# Side-chain changes in a minibinder for ribosome-binding factor A

The target is bacterial ribosome-binding factor A.

Target sequence: MGLRQERLADEVRDVLAECFLGGKMSDPRLESVTITAVKISADLQLAYVYYRVYGDDKGEQAQKGLESAAGYLKKKLAKSLDVRRVPELKFFFDESIEHASRIEELLKKL

Starting binder sequence: SRKDEIIEFLKFKFMHFLYEIKKAEREGASPEEVKEIRRELIEETMEEVKKNGVPEEYRKVLREVMEQ

Here is the predicted structure of the unmutated complex.
């Protein structure tokens, strides 16, 4: 990941993490959400936002809540970031990172 | 490296694939509907990775994982 992608990823993560502090999000589906990582696509148009929830069985409700909040979160990013366009947000429950790691292992053996 | 770039690209395509399957299930798709959506997503993904120059051996691994 390039320096600009890395910097943008850090900025996005910081802004989004602030949104989830101390019950600032009014949607109860988001109450226990923690942002664990952000990755930015090479063209800077997509942000892959990884998250966890306390009590892992709430992931489906959190996913729906995050998708509903995407517009609001993009507005927060627009106000906080010095970029021409805010990347589109895609939310992945942290379990998906485990699946990506498994396929990475298989691909690295080639 | 080019290999690392290919691997990262395929990881994100696989995560997007899982995301779309899970989304269909959340939206109430029947098991039969999910099966058809999975088939369509696999073919779309395979076309995209081929168009982006991903070598055949990498594409075969991705397909196998998506079909499981």
């Amino acid at each position: 990941m390039g320096l600009r992608q890395e910097r943008l990823a850090d900025e996005v993560r910081d802004v989004l993490a602030e949104c989830f502090l101390g019950g600032k999000m009014s949607d109860p589906r988001l109450e226990s959400v923690t942002i664990t990582a952000v990755k930015i696509s090479a063209d800077l148009q997509l942000a892959y936002v990884y998250y966890r929830v306390y009590g892992d069985d709430k992931g489906e409700q959190a996913q729906k809540g995050l998708e509903s909040a995407a517009g609001y979160l993009k507005k927060k990013l627009a106000k906080s970031l010095d970029v021409r366009r805010v990347p589109e947000l895609k939310f992945f429950f942290d379990e998906s990172i485990e699946h990506a790691s498994r396929i990475e292992e298989l691909l690295k053996k080639l | 490296s080019r290999k690392d770039e290919i691997i990262e690209f395929l990881k994100f395509k696989f995560m997007h694939f899982l995301y779309e399957i899970k989304k269909a299930e959340r939206e109430g798709a029947s098991p039969e509907e999910v099966k058809e959506i999975r088939r369509e997503l696999i073919e779309e993904t395979m076309e995209e990775v081929k168009k982006n120059g991903v070598p055949e051996e990498y594409r075969k691994v991705l397909r196998e994982v998506m079909e499981q």

Every structure, and every gain, loss or tie in binding, is computed rather than measured.

## Trial 1: D4E

The binder's Asp4, in helix 1, has no lasting contact with the target. For D4E, the model expects binding to hold. Glu4 keeps the charge and is no more engaged, so the parent, meaning the best design so far, remains the starting binder.

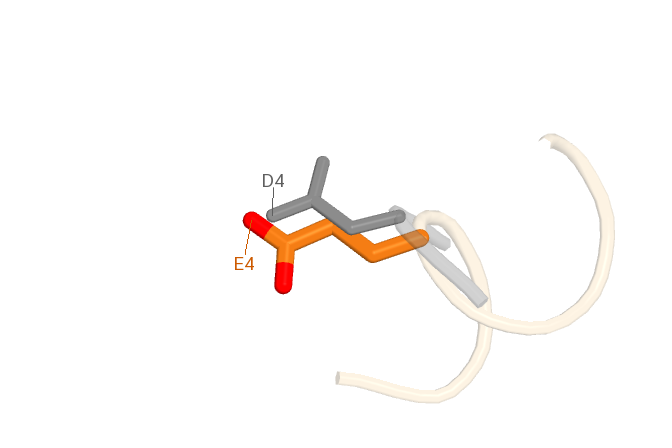
D4E, with no target residue near enough to draw; close-ups show old side chains in gray, new ones in orange and target residues in blue. In every panel, a dashed line is a polar contact in that particular model; the discussion ignores those that don't recur across predictions.

## Trial 2: M15F + Y19K + Y58V

In the binder, Met15 lies against target Tyr50, Phe92 and Ala100, while Tyr19 touches target Phe92 and hydrogen-bonds to Glu67. Tyr58, in helix 3, covers target Leu107 and Leu110.

Predicted binding worsens, and the parent stays. The variant cannot be placed reliably, but losing two aromatic rings and stiffening a flexible side chain could all disturb the fit.

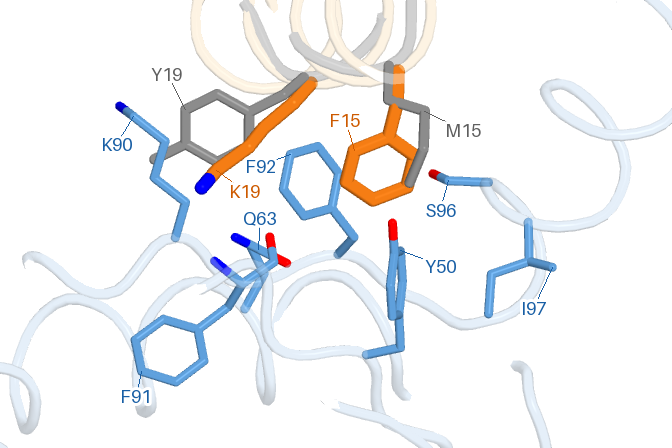
M15F + Y19K overlaid on the parent's pose, near target Tyr50, Lys90, Phe91 and Phe92.

## Trial 3: L18I

The binder's Leu18 rests on target His99. In the calculation, L18I appears neutral and is not kept. Ile18 makes no stable contact, and binder Tyr19 loses its hydrogen bond to target Glu67, suggesting that neither interaction is decisive here.

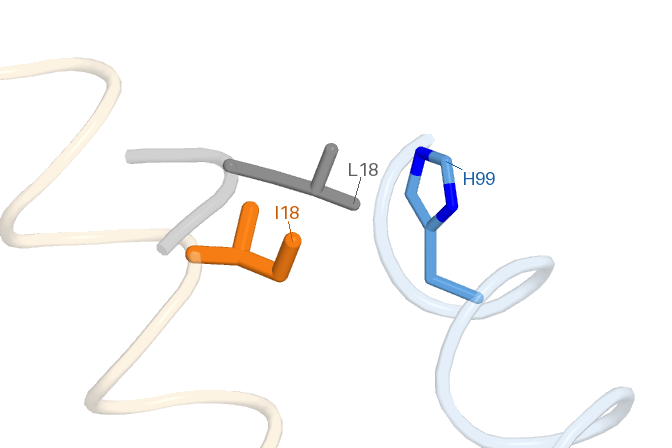
L18I beside target His99.

## Trial 4: I7P + H16N + Y58F

The binder's Ile7 meets target Glu104, Leu107 and Lys108. Its His16 grazes target Lys90 and Phe92, and its Tyr58 covers target Leu107 and Leu110.

This binder is predicted to grip worse and is dropped. Its position on the target is uncertain. Proline, which lacks the backbone NH that a helix needs, is a plausible but unproven cause.

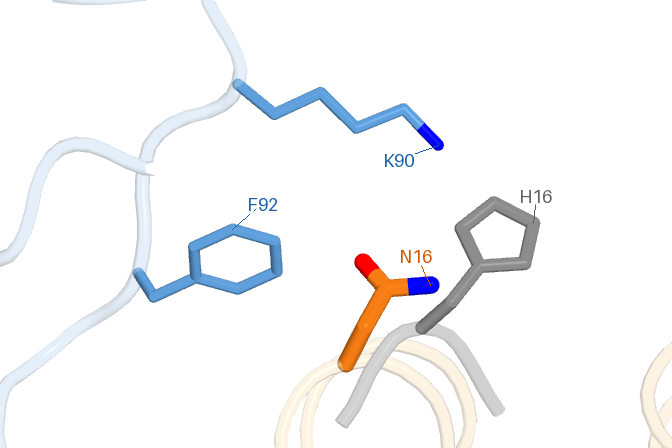
H16N near target Lys90 and Phe92.

## Trial 5: L10F + F14Y + L62D

Binder Leu10 contacts target Leu107, binder Phe14 contacts target His99 and Ile103, and binder Leu62 just reaches target Ile103.

These changes seem to hurt predicted binding, so the parent stands. No dependable pose emerges. A bulkier residue at 10 or a charge in a nonpolar spot at 62 might be responsible.

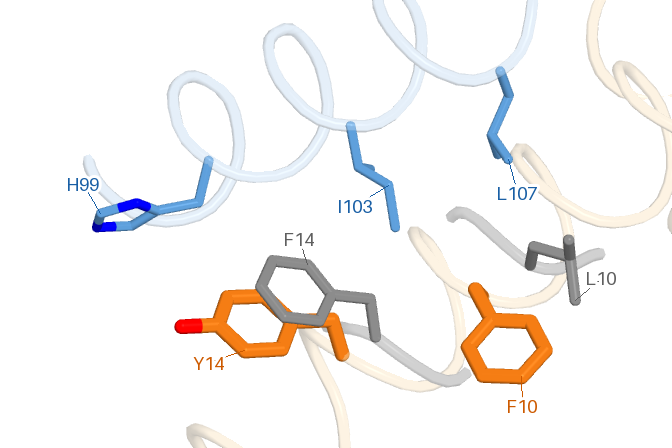
F14Y + L10F overlaid on the parent's pose, with target His99, Ile103 and Leu107.

## Trial 6: E8R + L10Q + K22Y

The binder's Glu8 forms a salt bridge with target Lys39, its Leu10 touches target Leu107, and its Lys22 brushes target Glu95.

The variant underperforms the parent in predicted binding and is set aside. Its pose is unresolved, though reversing a charge near a lysine and making a hydrophobic contact polar could both be costly.

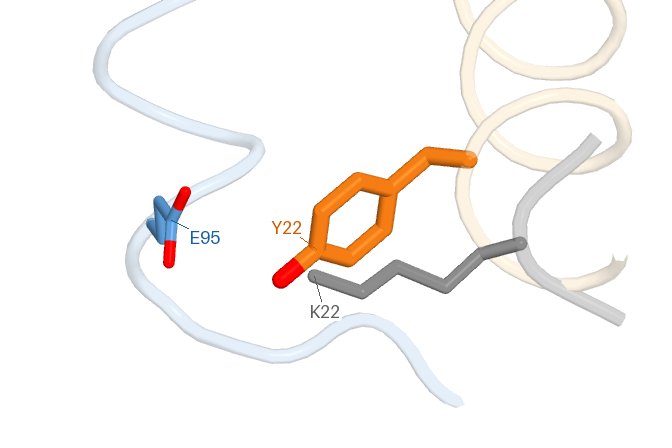
K22Y overlaid on the parent's pose, beside target Glu95.

## Trial 7: K3L + E8A + R26W

Binder Lys3 hydrogen-bonds to the backbone of target Lys108 and Leu110. Binder Glu8 pairs with target Lys39, and binder Arg26 pairs with target Glu67 while touching Glu60 and Gln63.

The model expects binding to fall, and the parent stays. There is no trustworthy pose to inspect, but none of the replacements can form a salt bridge, which may matter on these polar surfaces.

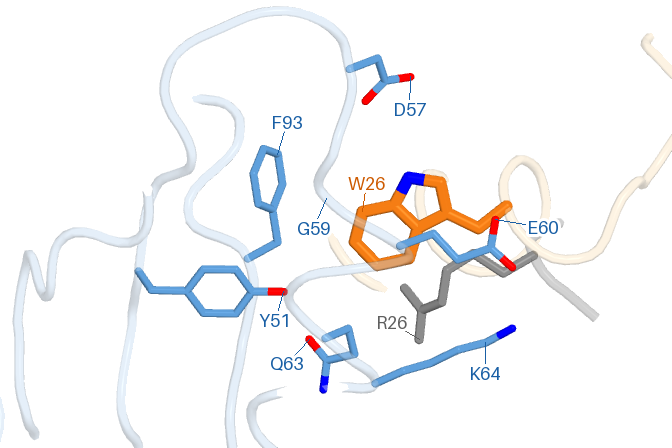
R26W near target Glu60, Gln63 and Lys64.

## Trial 8: K11T + F14Y + H16D

The binder's Lys11 forms a salt bridge with target Glu104. Its Phe14 lies on target His99 and Ile103, and its His16 only skims target Lys90 and Phe92.

Predicted binding improves greatly, and this variant becomes the parent. Thr11 gives up the salt bridge but nestles against target Ala100, Ile103 and Glu104. Tyr14 keeps the old ring's partners, and Asp16 forms a salt bridge with target Lys90. Elsewhere, binder Glu8 gains a hydrogen bond to target Gln5 and binder Met15 reaches target His99, while binder Val65 eases away from target Ile103.

A compact residue against the target helix and an acid facing a lysine are both plausible sources of the gain, but their shares cannot be separated.

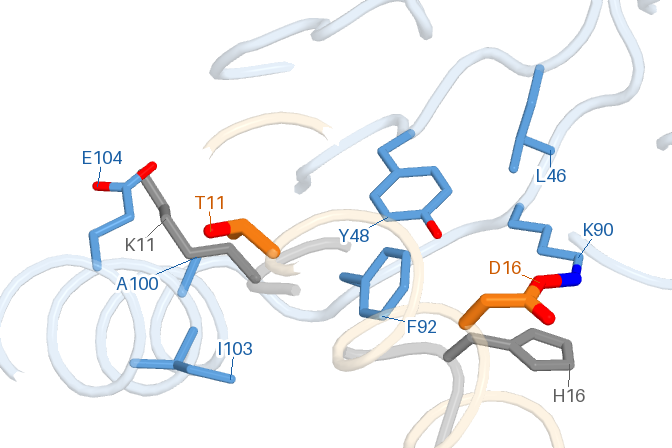
K11T + H16D with target Tyr48, Lys90, Ala100, Ile103 and Glu104.

## Trial 9: L10V

Binder Leu10 touches target Leu107. Computationally, L10V appears neutral, and the parent keeps leucine. Valine reaches the same partner, so the extra length seems unnecessary.

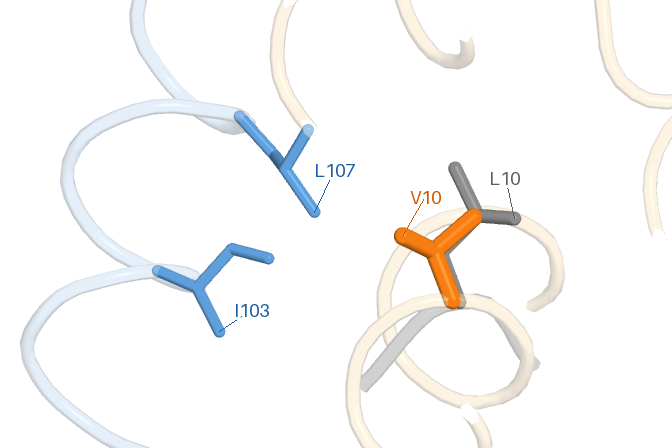
L10V beside target Ile103 and Leu107.

## Trial 10: L18E + Y19P + V65K

Binder Leu18 meets target His99. Binder Tyr19 hydrogen-bonds to target Glu67 and lies on Lys90 and Phe92, while binder Val65 lightly touches target Ile103 and Leu106.

This binder is predicted to grip far worse and is discarded. No reliable pose is found. Pro19 removes a well-connected ring and probably distorts helix 1, though the new charges may also contribute.

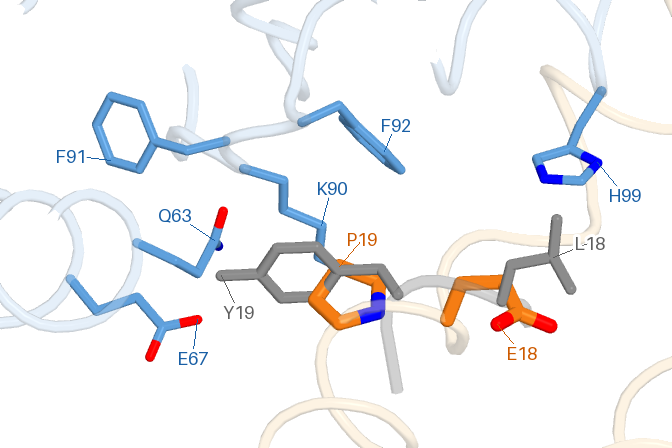
Y19P + L18E overlaid on the parent's pose, with target Glu67, Lys90, Phe92 and His99.

## Trial 11: T11L + F12T + K22Q

Binder Thr11 sits against target Ala100, Ile103 and Glu104. Binder Phe12 spans target Lys39, Ile40, Ser41 and Tyr48, and binder Lys22 has no persistent partner.

The changes seem to hurt predicted binding badly, so the parent stays. Leu11 retains only target Glu104, and binder Met15 loses target Ser96 and His99. Thr12 hydrogen-bonds to target Tyr48 and Gln22 to target Ser96, but these bonds apparently cannot make up for the lost packing.

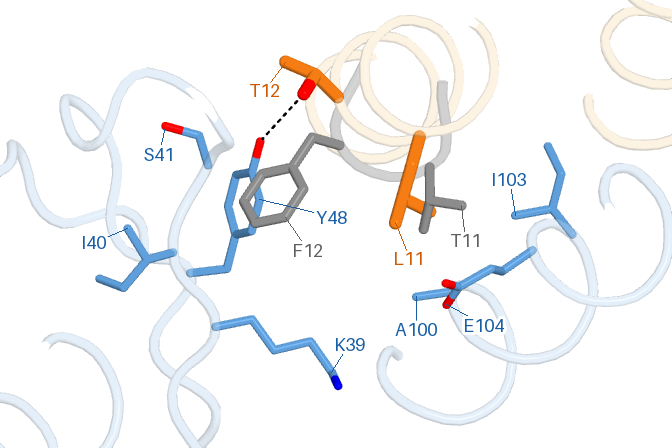
F12T + T11L with target Lys39, Ile40, Ser41, Tyr48, Ala100, Ile103 and Glu104.

## Trial 12: I7A + E8D + E57S

The binder's Ile7 contacts target Glu104, Leu107 and Lys108. Its Glu8 hydrogen-bonds to target Gln5, and its Glu57 leans on target Leu110.

The variant underperforms the parent in predicted binding and is not kept. Ala7 reaches only target Leu107, Asp8 loses the hydrogen bond, and Ser57 hardly meets target Leu110. Binder Lys3 also lets go of target Lys108. All the replacements are shorter, which probably leaves this end of the interface underfilled.

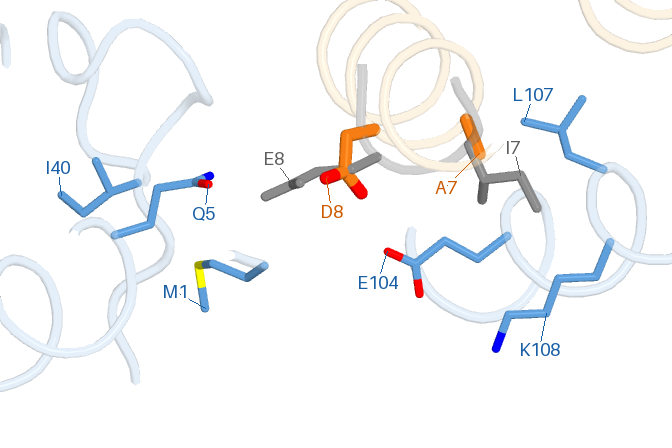
I7A + E8D near target Gln5, Glu104, Leu107 and Lys108.

## Trial 13: I7V + T11I + E57Y

Binder Ile7 and Thr11 line the target helix between Ala100 and Lys108, and binder Glu57 touches target Leu110.

The model expects binding to fall, leaving the parent in place. Val7 loses target Glu104, Ile11 loses target Ile103, and Tyr57 finds no new partner. Binder Lys3 gains a hydrogen bond to the backbone of target Leu110. As with Leu11, the larger Ile11 reaches less of the target than threonine, hinting that fit matters more there than hydrophobicity.

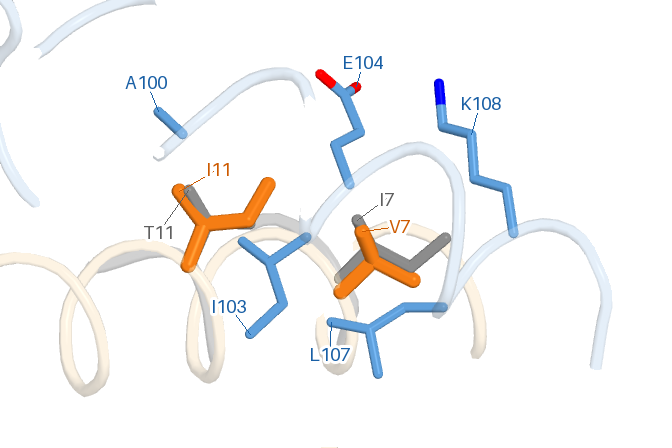
I7V + T11I along target Ala100, Ile103, Glu104, Leu107 and Lys108.

## Trial 14: L10V + E57P + V65E

Binder Leu10 touches target Leu107, binder Glu57 touches target Leu110, and binder Val65 grazes target Ile103 and Leu106.

Predicted binding improves greatly, and all three changes pass into the new parent. Val10 and Pro57 keep their predecessors' partners. Glu65 lies along target Ile103 and Leu106 and forms a salt bridge with Arg102. Binder Asp16 settles against target Tyr48, while binder Phe12 loses a backbone hydrogen bond to that residue.

Because L10V alone was neutral, the other changes are the likelier contributors. Glutamate offers both a nonpolar stem and a complementary charge, and proline may steady the start of helix 3.

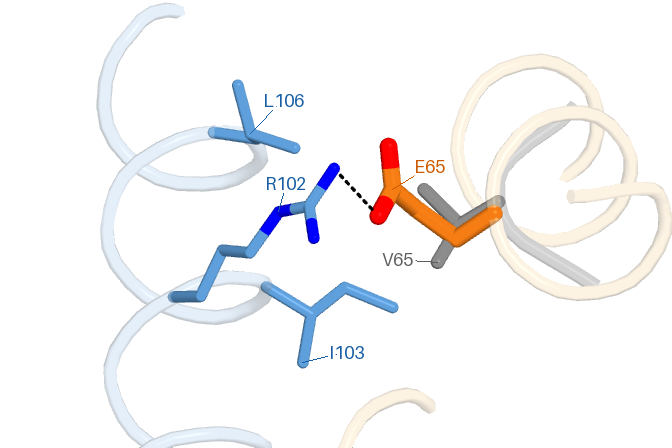
V65E with target Arg102, Ile103 and Leu106.

## Trial 15: F12V + Y14V + Y19W

Binder Phe12 spans target Lys39, Ile40, Ser41 and Tyr48, and binder Tyr14 touches target Ile103. Binder Tyr19 hydrogen-bonds to target Glu67 and covers Lys90, Phe91 and Phe92.

In the calculation, these changes appear to compromise binding severely, and the parent stays. Val12 keeps only target Tyr48, while Val14 still reaches target Ile103. Trp19 touches target Phe92 and hydrogen-bonds to the backbone of Phe91, but loses Glu67 and Lys90. Binder Met15 and Asp16 also shed contacts. As in trial 11, a small residue at 12 accompanies a large decline, suggesting that the ring matters.

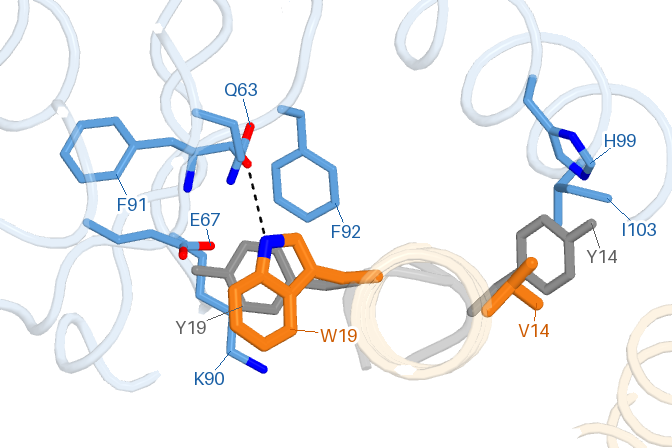
Y19W + Y14V near target Glu67, Lys90, Phe91, Phe92 and Ile103.

## Trial 16: K22G

The binder's Lys22 has no lasting target contact. With K22G, the binder is predicted to grip better, and this variant becomes the parent. Gly22 has no stable partner either, so the contacts do not explain the gain.

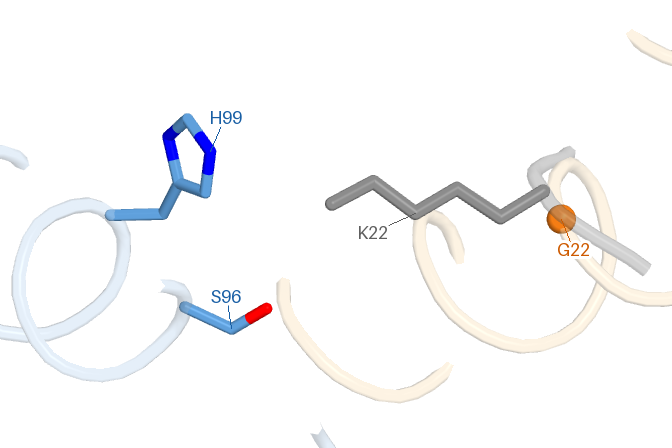
K22G near target Ser96 and His99.

## Trial 17: V10I

Binder Val10 touches target Leu107. V10I seems to hurt predicted binding, so valine stays. Ile10 keeps the contact, while binder Asp16 no longer rests against target Tyr48. Leucine matched valine earlier, so size alone is an unlikely cause; isoleucine's shape may shift helix 1 slightly.

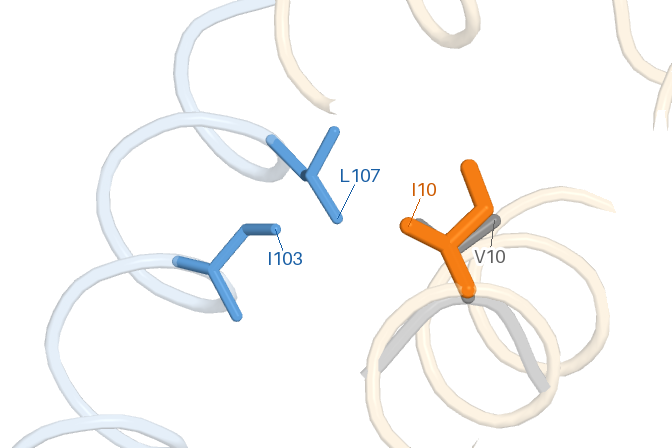
V10I beside target Ile103 and Leu107.

## Trial 18: E20R

Binder Glu20 makes a glancing contact with target Lys90. The E20R variant underperforms the parent in predicted binding and is dropped. Arg20 finds no stable partner. Binder Asp16 loses its hydrogen bond and packing with target Tyr48, although binder Phe12 regains its backbone bond there. A positive charge near target Lys90 may unsettle this polar cluster.

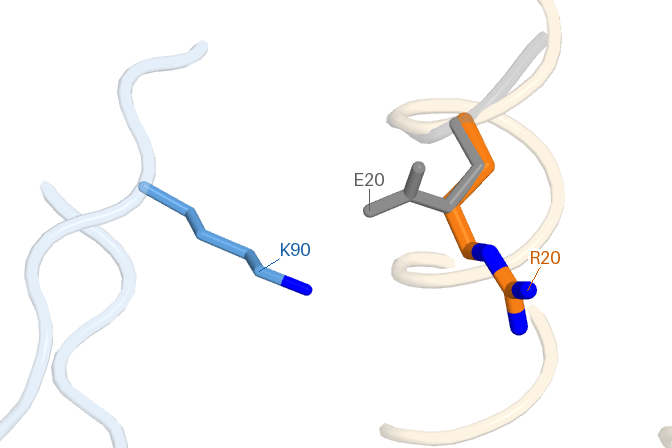
E20R beside target Lys90.

## The resulting design

The best design comes from trial 16 and carries L10V + K11T + F14Y + H16D + K22G + E57P + V65E. It is predicted to bind far better than the starting binder, with a confidently modelled interface.

Final binder sequence: SRKDEIIEFVTFKYMDFLYEIGKAEREGASPEEVKEIRRELIEETMEEVKKNGVPEPYRKVLREEMEQ

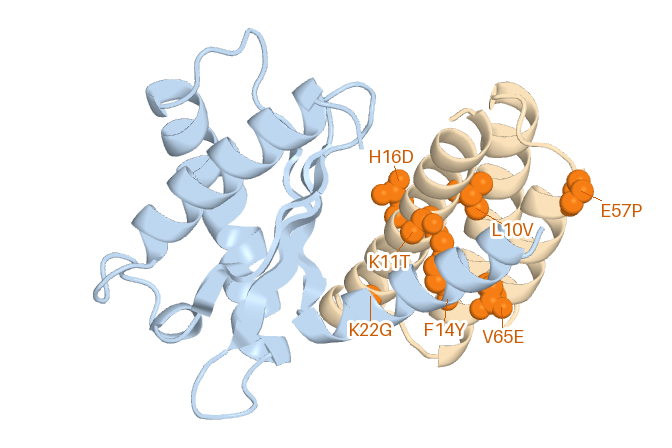
The final complex, with the target in pale blue, the binder in pale orange and side chains that differ from the start as orange spheres.

## What this target wants from a binder

Along the target helix from His99 to Leu107, and at Leu110 beyond it, the predictions favor close, mostly nonpolar packing. The binder supplies Ile7, valine or leucine at 10, a compact Thr11 and a ring at 14, with Pro57, Tyr58 and Val61 from helix 3. Against the target's strands, they favor binder Phe12 over target Lys39 and Tyr48, and binder Tyr19 over target Lys90 to Phe92. Binder Met15 bridges the two surfaces.

Around this core, the predictions favor complementary charges: binder Asp16 with target Lys90, binder Glu65 with target Arg102, and binder Arg26 with target Glu67. Binder Lys3 and Glu8 add hydrogen bonds, and glycine is preferred to lysine at 22 for reasons that remain unclear.

The predictions disfavor isoleucine at binder position 10 and arginine at 20, each tested alone. Less certainly, because the changes came in groups, they argue against proline within helix 1, smaller side chains at 7 or 12, and bulky hydrophobic ones at 11.